A glutamate at the start of a helix is the most distinctive residue of this site on a DUF2277 domain-containing protein from Nocardia. A short loop leads into it, and a second helix nearby offers several alanines, an asparagine and a lysine. The binder was an antibody Fv, numbered here sequentially along each chain. All structures and outcomes were computed from models of the interface, and none was measured.

Target sequence: MSSNITLLRGLEPAPTEQEIYAAALQYVRTVGGVSGLSSTTKAAVDKAVNAIAAATTQLLADLPDVRVAPATTEPPPPRDRAVAEAE

Starting design: VH: EVQLVESGGGLIQPGGSLRLSCAASGLTVSRFSMSWVRQAPGKGLEWVSVLSSSGSAYYAGSVKGRFTISRDNSKNTLYLQMNSLRAEDTAVYYCARQMFSNEFDVWGQGTTVTVSS VL: DIQMTQSPSSLSASVGDRVTITCRASQSVSYKVNWYQQKPGKAPKLLIYAADILQSGVPSRFSGSGSGTDFTLTISSLQPEDFATYYCQQGYDSPDLTFGPGTKVDIK

A model of the two together, with the target as the first chain:
Amino acid sequence: MSSNITLLRGLEPAPTEQEIYAAALQYVRTVGGVSGLSSTTKAAVDKAVNAIAAATTQLLADLPDVRVAPATTEPPPPRDRAVAEAE
Amino acid sequence: EVQLVESGGGLIQPGGSLRLSCAASGLTVSRFSMSWVRQAPGKGLEWVSVLSSSGSAYYAGSVKGRFTISRDNSKNTLYLQMNSLRAEDTAVYYCARQMFSNEFDVWGQGTTVTVSS
Amino acid sequence: DIQMTQSPSSLSASVGDRVTITCRASQSVSYKVNWYQQKPGKAPKLLIYAADILQSGVPSRFSGSGSGTDFTLTISSLQPEDFATYYCQQGYDSPDLTFGPGTKVDIK
Repeated sequence: MSSNITLLRGLEPAPTEQEIYAAALQYVRTVGGVSGLSSTTKAAVDKAVNAIAAATTQLLADLPDVRVAPATTEPPPPRDRAVAEAE
Repeated sequence: EVQLVESGGGLIQPGGSLRLSCAASGLTVSRFSMSWVRQAPGKGLEWVSVLSSSGSAYYAGSVKGRFTISRDNSKNTLYLQMNSLRAEDTAVYYCARQMFSNEFDVWGQGTTVTVSS
Repeated sequence: DIQMTQSPSSLSASVGDRVTITCRASQSVSYKVNWYQQKPGKAPKLLIYAADILQSGVPSRFSGSGSGTDFTLTISSLQPEDFATYYCQQGYDSPDLTFGPGTKVDIK
């Protein structure tokens, strides 16, 4: 199972709403410990995912354009994620 | 900076046709759900149509069969083809980006369509 | 379609007043109500989404609350620039999104 939490800044083509949503969903499921959705947790999960996806969309719009040809694709440096990948 | 600019409005007789355009900058129209929302003079807001990033199109009942939403990805532009226009279609037409809670977070300034004999 | 109503249809208030606008859905829309401000001759501006989340760049005097059928927009201390019409909108019944009829706020 591949990680949906990945570098989105500077992608060509630009990230889709589906890619942003998938990252937000993986984050919420991982942090919240929610593997299945009951009717009582569905609304809370949906709201959190949608809010994080919206904030991520705004973050990517607010960050400086990293498309600097031919110098670099400007991904964030690899981080130390000893426990971060859930796949 | 994200911007939406509508154009193509005008005065048209009932039964006529117009095509509205919405040119986007700072966002890619094919990556988001994009909507048309209209406002009749002195009235409230009414959702008209949405084109999802996957290309699925949906319409309000009042315009279904007469209006067609589309996009041209090479021009980063959303369109609304309006056929068989009626007096009740008279409004300012806004394009807007539709986000994950179905909120409209970015709006153009609108283009005016007047349908009058 | 889900009908949205707003109360009051109009109001007048003084600078510094706490202003409350209510919105009611004809059936439950969960948390999915959004609020917009529209000034004359301008496009609507998103204030609040998902009932209570403040849009980036919107002053903190604006807040939202509610769930199910009853929702409230509050302006904690009305400012002269808050003269506008305010609309609620349900985002639950996609694609058939509907707006309330609006509440006009006049400052006196």

In the starting model, heavy-chain R31, F32, S33 and S53 surrounded that glutamate, target E17. Heavy-chain F100 reached both helices, while the light chain lay around target K47.

The first candidate, heavy-chain Q98I+F100H, showed a large loss of predicted affinity compared with the starting design. In CDR-H3, Q98 had only grazed target E17, whereas F100 had nestled against E17, I20, Y21, N50, A53 and A54. The variant could not be placed reliably. A smaller, more polar histidine may suit this largely nonpolar patch poorly, though Q98I could also have contributed.

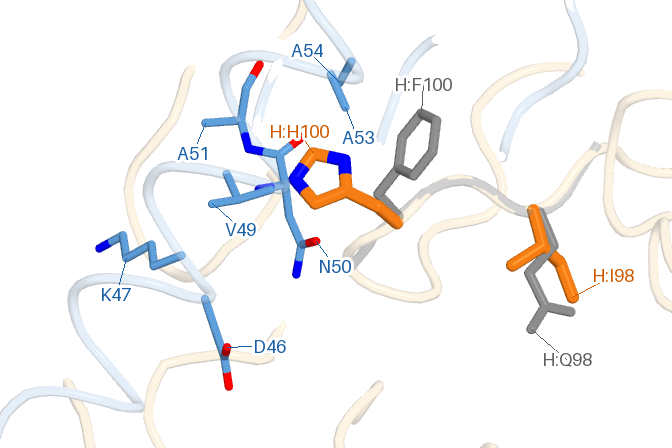
Heavy-chain Q98I+F100H overlaid on the earlier pose near target N50, A53 and A54, with old side chains gray, new ones orange and target residues blue. Here and below, any dashes link polar atoms that lie close in one sampled model; a bond that most other predictions lack is treated as absent in the text.

Introducing heavy-chain R31K+S54D raised the predicted affinity. In CDR-H1, R31 had touched target P13 and T16 and hydrogen-bonded to the A14 backbone. Lysine instead touched P15 and T16, losing the A14 bond but keeping a backbone-to-backbone bond with E17. Position 54 in CDR-H2 only brushed Q18, before and after. These contacts did not explain the gain, but both edits were carried forward.

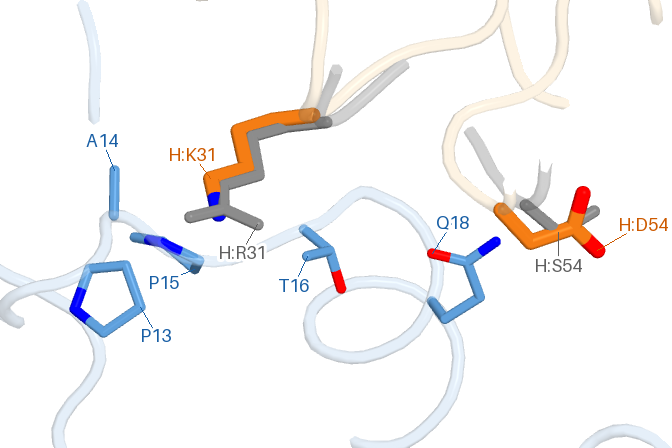
Heavy-chain R31K+S54D with target P13 through T16 and Q18.

When introduced together, heavy-chain F100P + light-chain A50Y severely impaired modelled binding, leaving no dependable pose. Proline removed the aromatic ring and constrained a backbone that had hydrogen-bonded to target N50. Tyrosine added bulk in CDR-L2, where the A50 backbone had bonded to target K47. Either change could have been responsible.

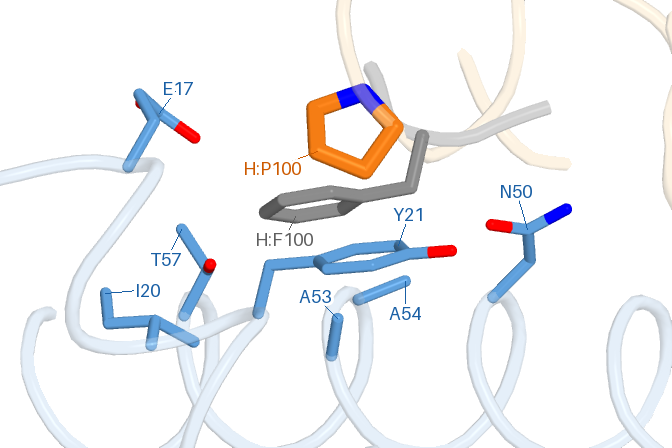
Heavy-chain F100P with target E17, I20, Y21, N50, A53 and A54.

Heavy-chain F32L+S33R presumably made the binder far inferior to the best design so far, according to the prediction. F32 had rested against target E17 and T57, and S33 had bonded to E17 through both backbone and side chain. The new arrangement was uncertain. Although arginine complements glutamate in charge, it may have been too long for a space that fitted serine.

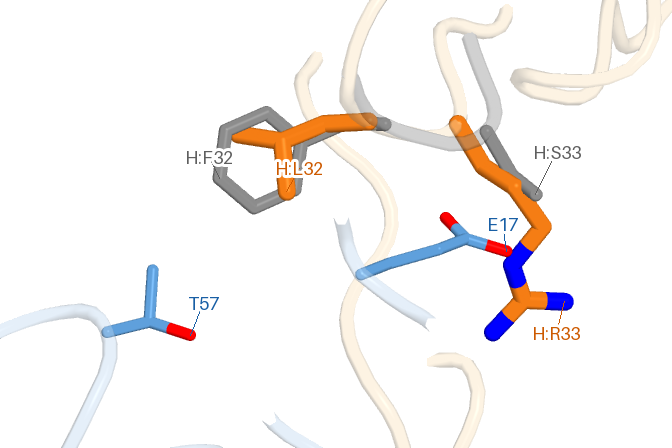
Heavy-chain F32L+S33R with target E17 and T57.

Against the best design so far, the candidate carrying heavy-chain S33F+M99I showed a steep drop in computed affinity, and its position on the target was unresolved. Phenylalanine removed the hydroxyl that had bonded to target E17. Isoleucine put a branched side chain where flexible M99 had lain against A54 and T57. Lost hydrogen bonding and crowding were both plausible causes.

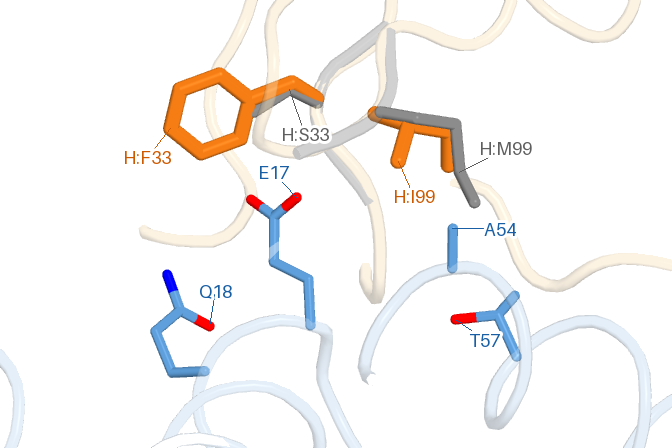
Heavy-chain S33F+M99I overlaid on the earlier pose near target E17, Q18, A54 and T57.

Introducing heavy-chain S53R+M99T sharply lowered the expected affinity. S53 in CDR-H2 had hydrogen-bonded to target E17 and Q18, a close approach that arginine might not reproduce. Threonine offered less reach and less nonpolar surface toward A54 and T57 than methionine. With no trustworthy model of the complex, both explanations remained inferences.

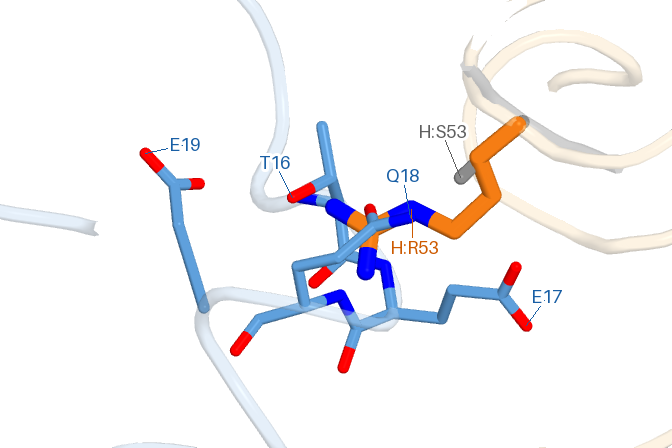
Heavy-chain S53R overlaid on the earlier pose near target T16, E17, Q18 and E19.

Light-chain Y49G+I53K greatly impaired predicted binding and gave no well-defined complex. The framework residue Y49 had covered target A54, and I53 in CDR-L2 had lain against K47. Glycine removed the ring altogether, while lysine probably brought one positive charge close to another.

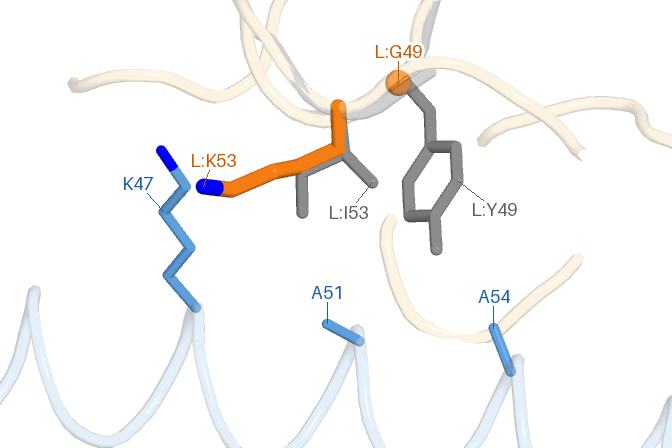
Light-chain Y49G+I53K overlaid on the earlier pose near target K47, A51 and A54.

In predicted binding, heavy-chain S53N+S101D left the binder far behind the best design so far. Asparagine can form hydrogen bonds, but its longer side chain may not have matched the geometry of serine at target E17 and Q18. S101 in CDR-H3 had scarcely reached N50, and aspartate added a charge there. The variant's contacts could not be established.

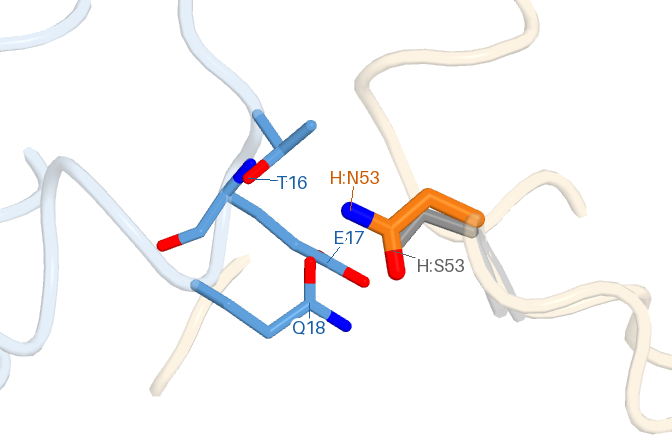
Heavy-chain S53N overlaid on the earlier pose near target T16, E17 and Q18.

The candidate carrying heavy-chain F32I + light-chain Y49F showed a loss of predicted affinity relative to the best design so far. Both edits kept hydrophobic side chains, yet the pose became uncertain. Isoleucine may have fitted target E17 and T57 less well than a flat ring, or the tyrosine beside A54 may have needed its hydroxyl.

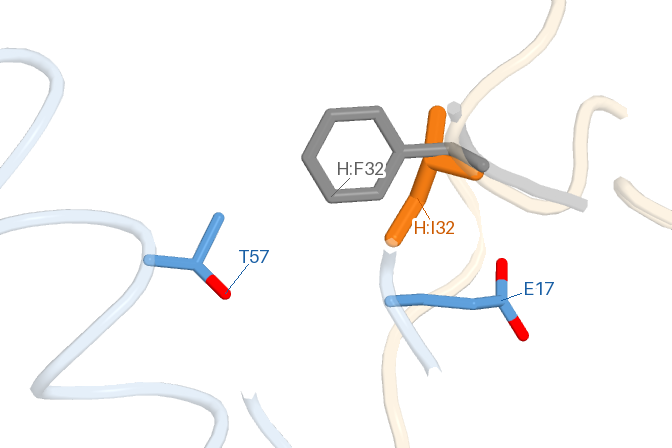
Heavy-chain F32I with target E17 and T57.

Introducing heavy-chain F100H + light-chain Y31V greatly reduced the modelled affinity, with no reliable placement. Y31 in CDR-L1 had lain along target D46 and K47, bonding to the K47 backbone and to N50, a span too long for valine. Histidine again replaced the ring that bridged the helices. Its recurrence suggested a poor fit, although it was never tested alone.

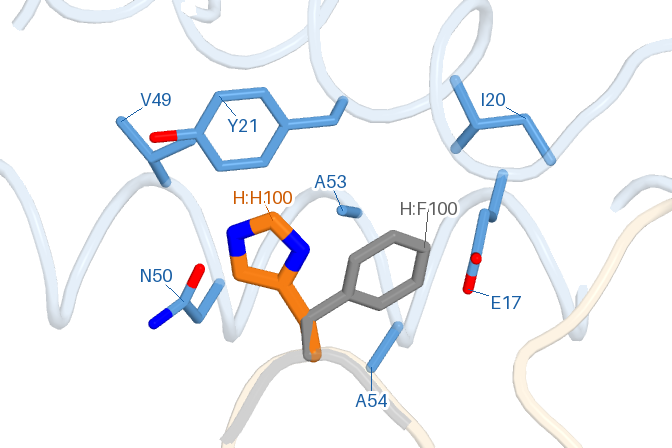
Heavy-chain F100H overlaid on the earlier pose near target I20, Y21, N50, A53 and A54.

When introduced into the binder, heavy-chain K31R+S101T greatly improved predicted binding. Where lysine had touched target P15 and T16, the restored arginine touched A14 and P15 and hydrogen-bonded to the P15 backbone, retaining the backbone bond with E17. T101, like serine, only skimmed N50. Elsewhere, heavy-chain S53 gained a backbone bond to E17, while F32 lost touch with that residue.

The added bonds may have helped, but arginine had also been present at the start, so its return was unlikely to be the whole explanation. This candidate became the best design so far.

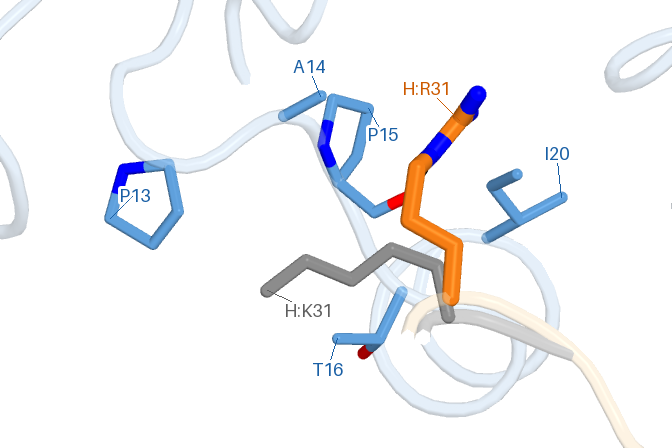
Heavy-chain K31R with target P13, A14, P15 and T16.

Heavy-chain R31Q+F32T made the binder much poorer in computed binding than the best design so far. Glutamine lacked the charge and reach of the arginine that had met target A14 and P15, and threonine removed the ring resting on T57. No pose could be trusted, but the pair probably loosened the hold of CDR-H1.

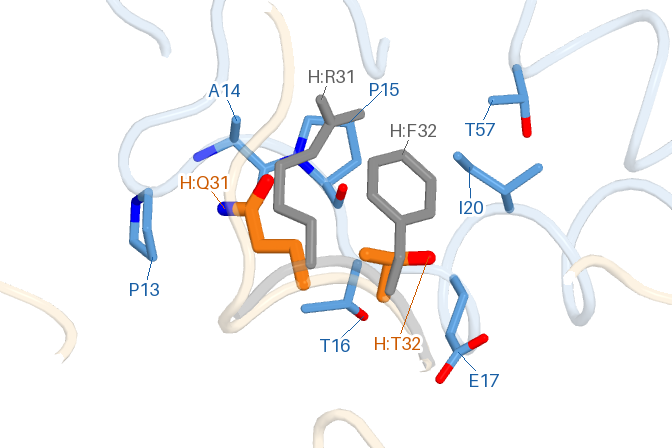
Heavy-chain R31Q+F32T overlaid on the earlier pose near target A14, P15, E17 and T57.

Compared with the best design so far, the candidate carrying light-chain Y31R+D52W showed a large fall in expected affinity and no settled binding mode. D52 in CDR-L2 had formed a salt bridge with target K47, which tryptophan could not do. Arginine replaced the ring lying along D46 and K47 with a positive group. Together they probably made the light chain less hospitable to that lysine.

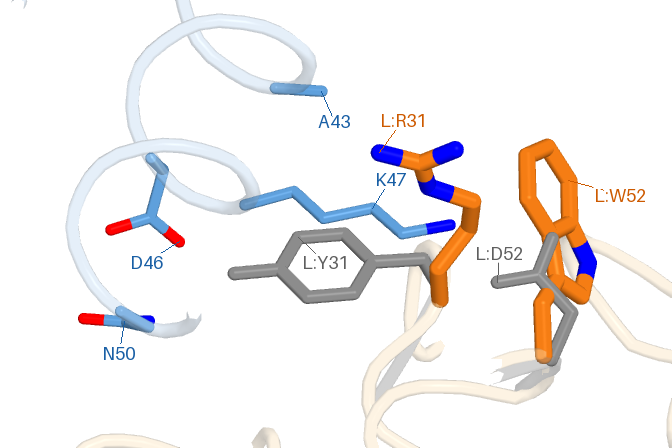
Light-chain Y31R+D52W overlaid on the earlier pose near target A43, D46, K47 and N50.

Introducing light-chain Y31F+D96G increased the predicted affinity. Phenylalanine gave up the tyrosine's hydrogen bonds to target K47 and N50, but stayed against D46 and K47 and also reached A43. Heavy-chain T101 now bonded to N50, perhaps compensating. Position 96 in CDR-L3 made no lasting target contact as either residue, though it could have acted indirectly. The ring thus seemed to matter more than its hydroxyl, and both edits were kept.

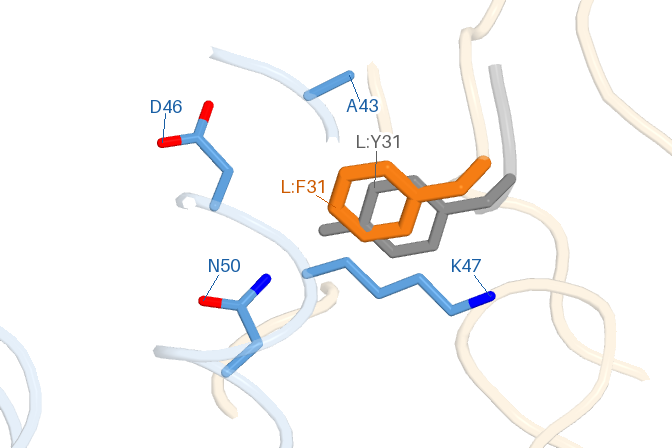
Light-chain Y31F with target A43, D46, K47 and N50.

Heavy-chain M99Y+T101V strongly impaired modelled binding, and the complex was no longer well defined. Valine resembles threonine in shape but could not keep its hydrogen bond to target N50. Tyrosine may also have been too bulky and rigid for the place methionine occupied against A54 and T57.

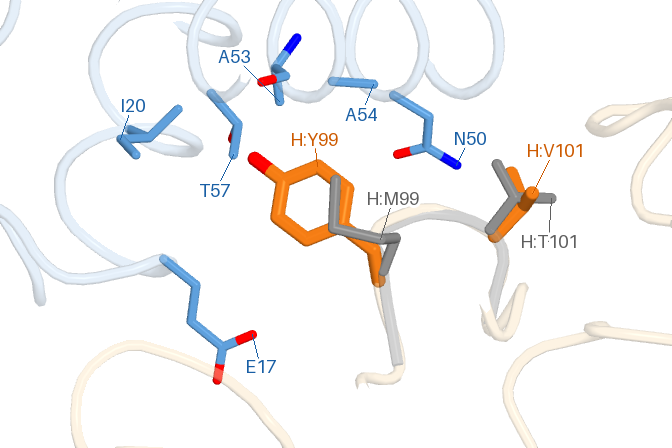
Heavy-chain M99Y+T101V overlaid on the earlier pose near target N50, A54 and T57.

The best design overall differed from the start by heavy-chain S54D+S101T and light-chain Y31F+D96G. Its interface was modelled with confidence, and it was predicted to bind far better than the starting design.

Final design: VH: EVQLVESGGGLIQPGGSLRLSCAASGLTVSRFSMSWVRQAPGKGLEWVSVLSSDGSAYYAGSVKGRFTISRDNSKNTLYLQMNSLRAEDTAVYYCARQMFTNEFDVWGQGTTVTVSS VL: DIQMTQSPSSLSASVGDRVTITCRASQSVSFKVNWYQQKPGKAPKLLIYAADILQSGVPSRFSGSGSGTDFTLTISSLQPEDFATYYCQQGYDSPGLTFGPGTKVDIK

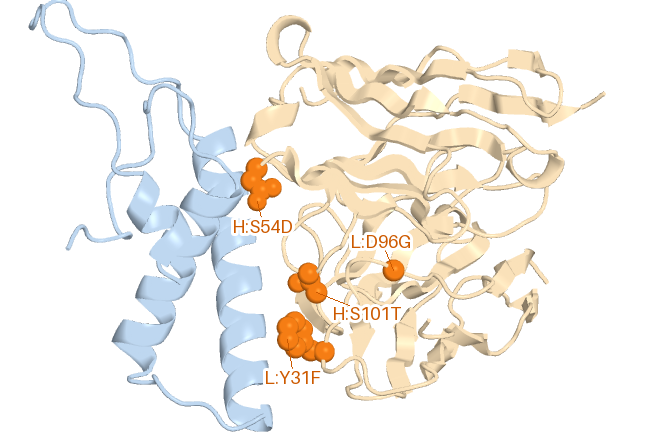
The whole final complex, with the target pale blue, the binder pale orange and side chains that differ from the start as orange spheres.

Because the edits always came in pairs, the preferences at individual positions remained inferences. Around target E17 and Q18, the predictions favored small hydrogen-bonding serines at heavy-chain 33 and 53, with arginine at heavy-chain 31 reaching the preceding loop. Across the helices, they favored phenylalanine at heavy-chain 100, supported by M99 and F32 near target T57 and by the hydroxyl of T101 at N50. Around target K47, they favored an aromatic ring at light-chain 31, an acidic partner at 52, and nonpolar A50 and I53.

The predictions disfavored candidates that enlarged the serines beside E17, replaced heavy-chain F32, M99 or F100, or brought positive charge toward K47. Edits at the margins, such as heavy-chain S54D and light-chain D96G, accompanied predicted gains when those central contacts were preserved.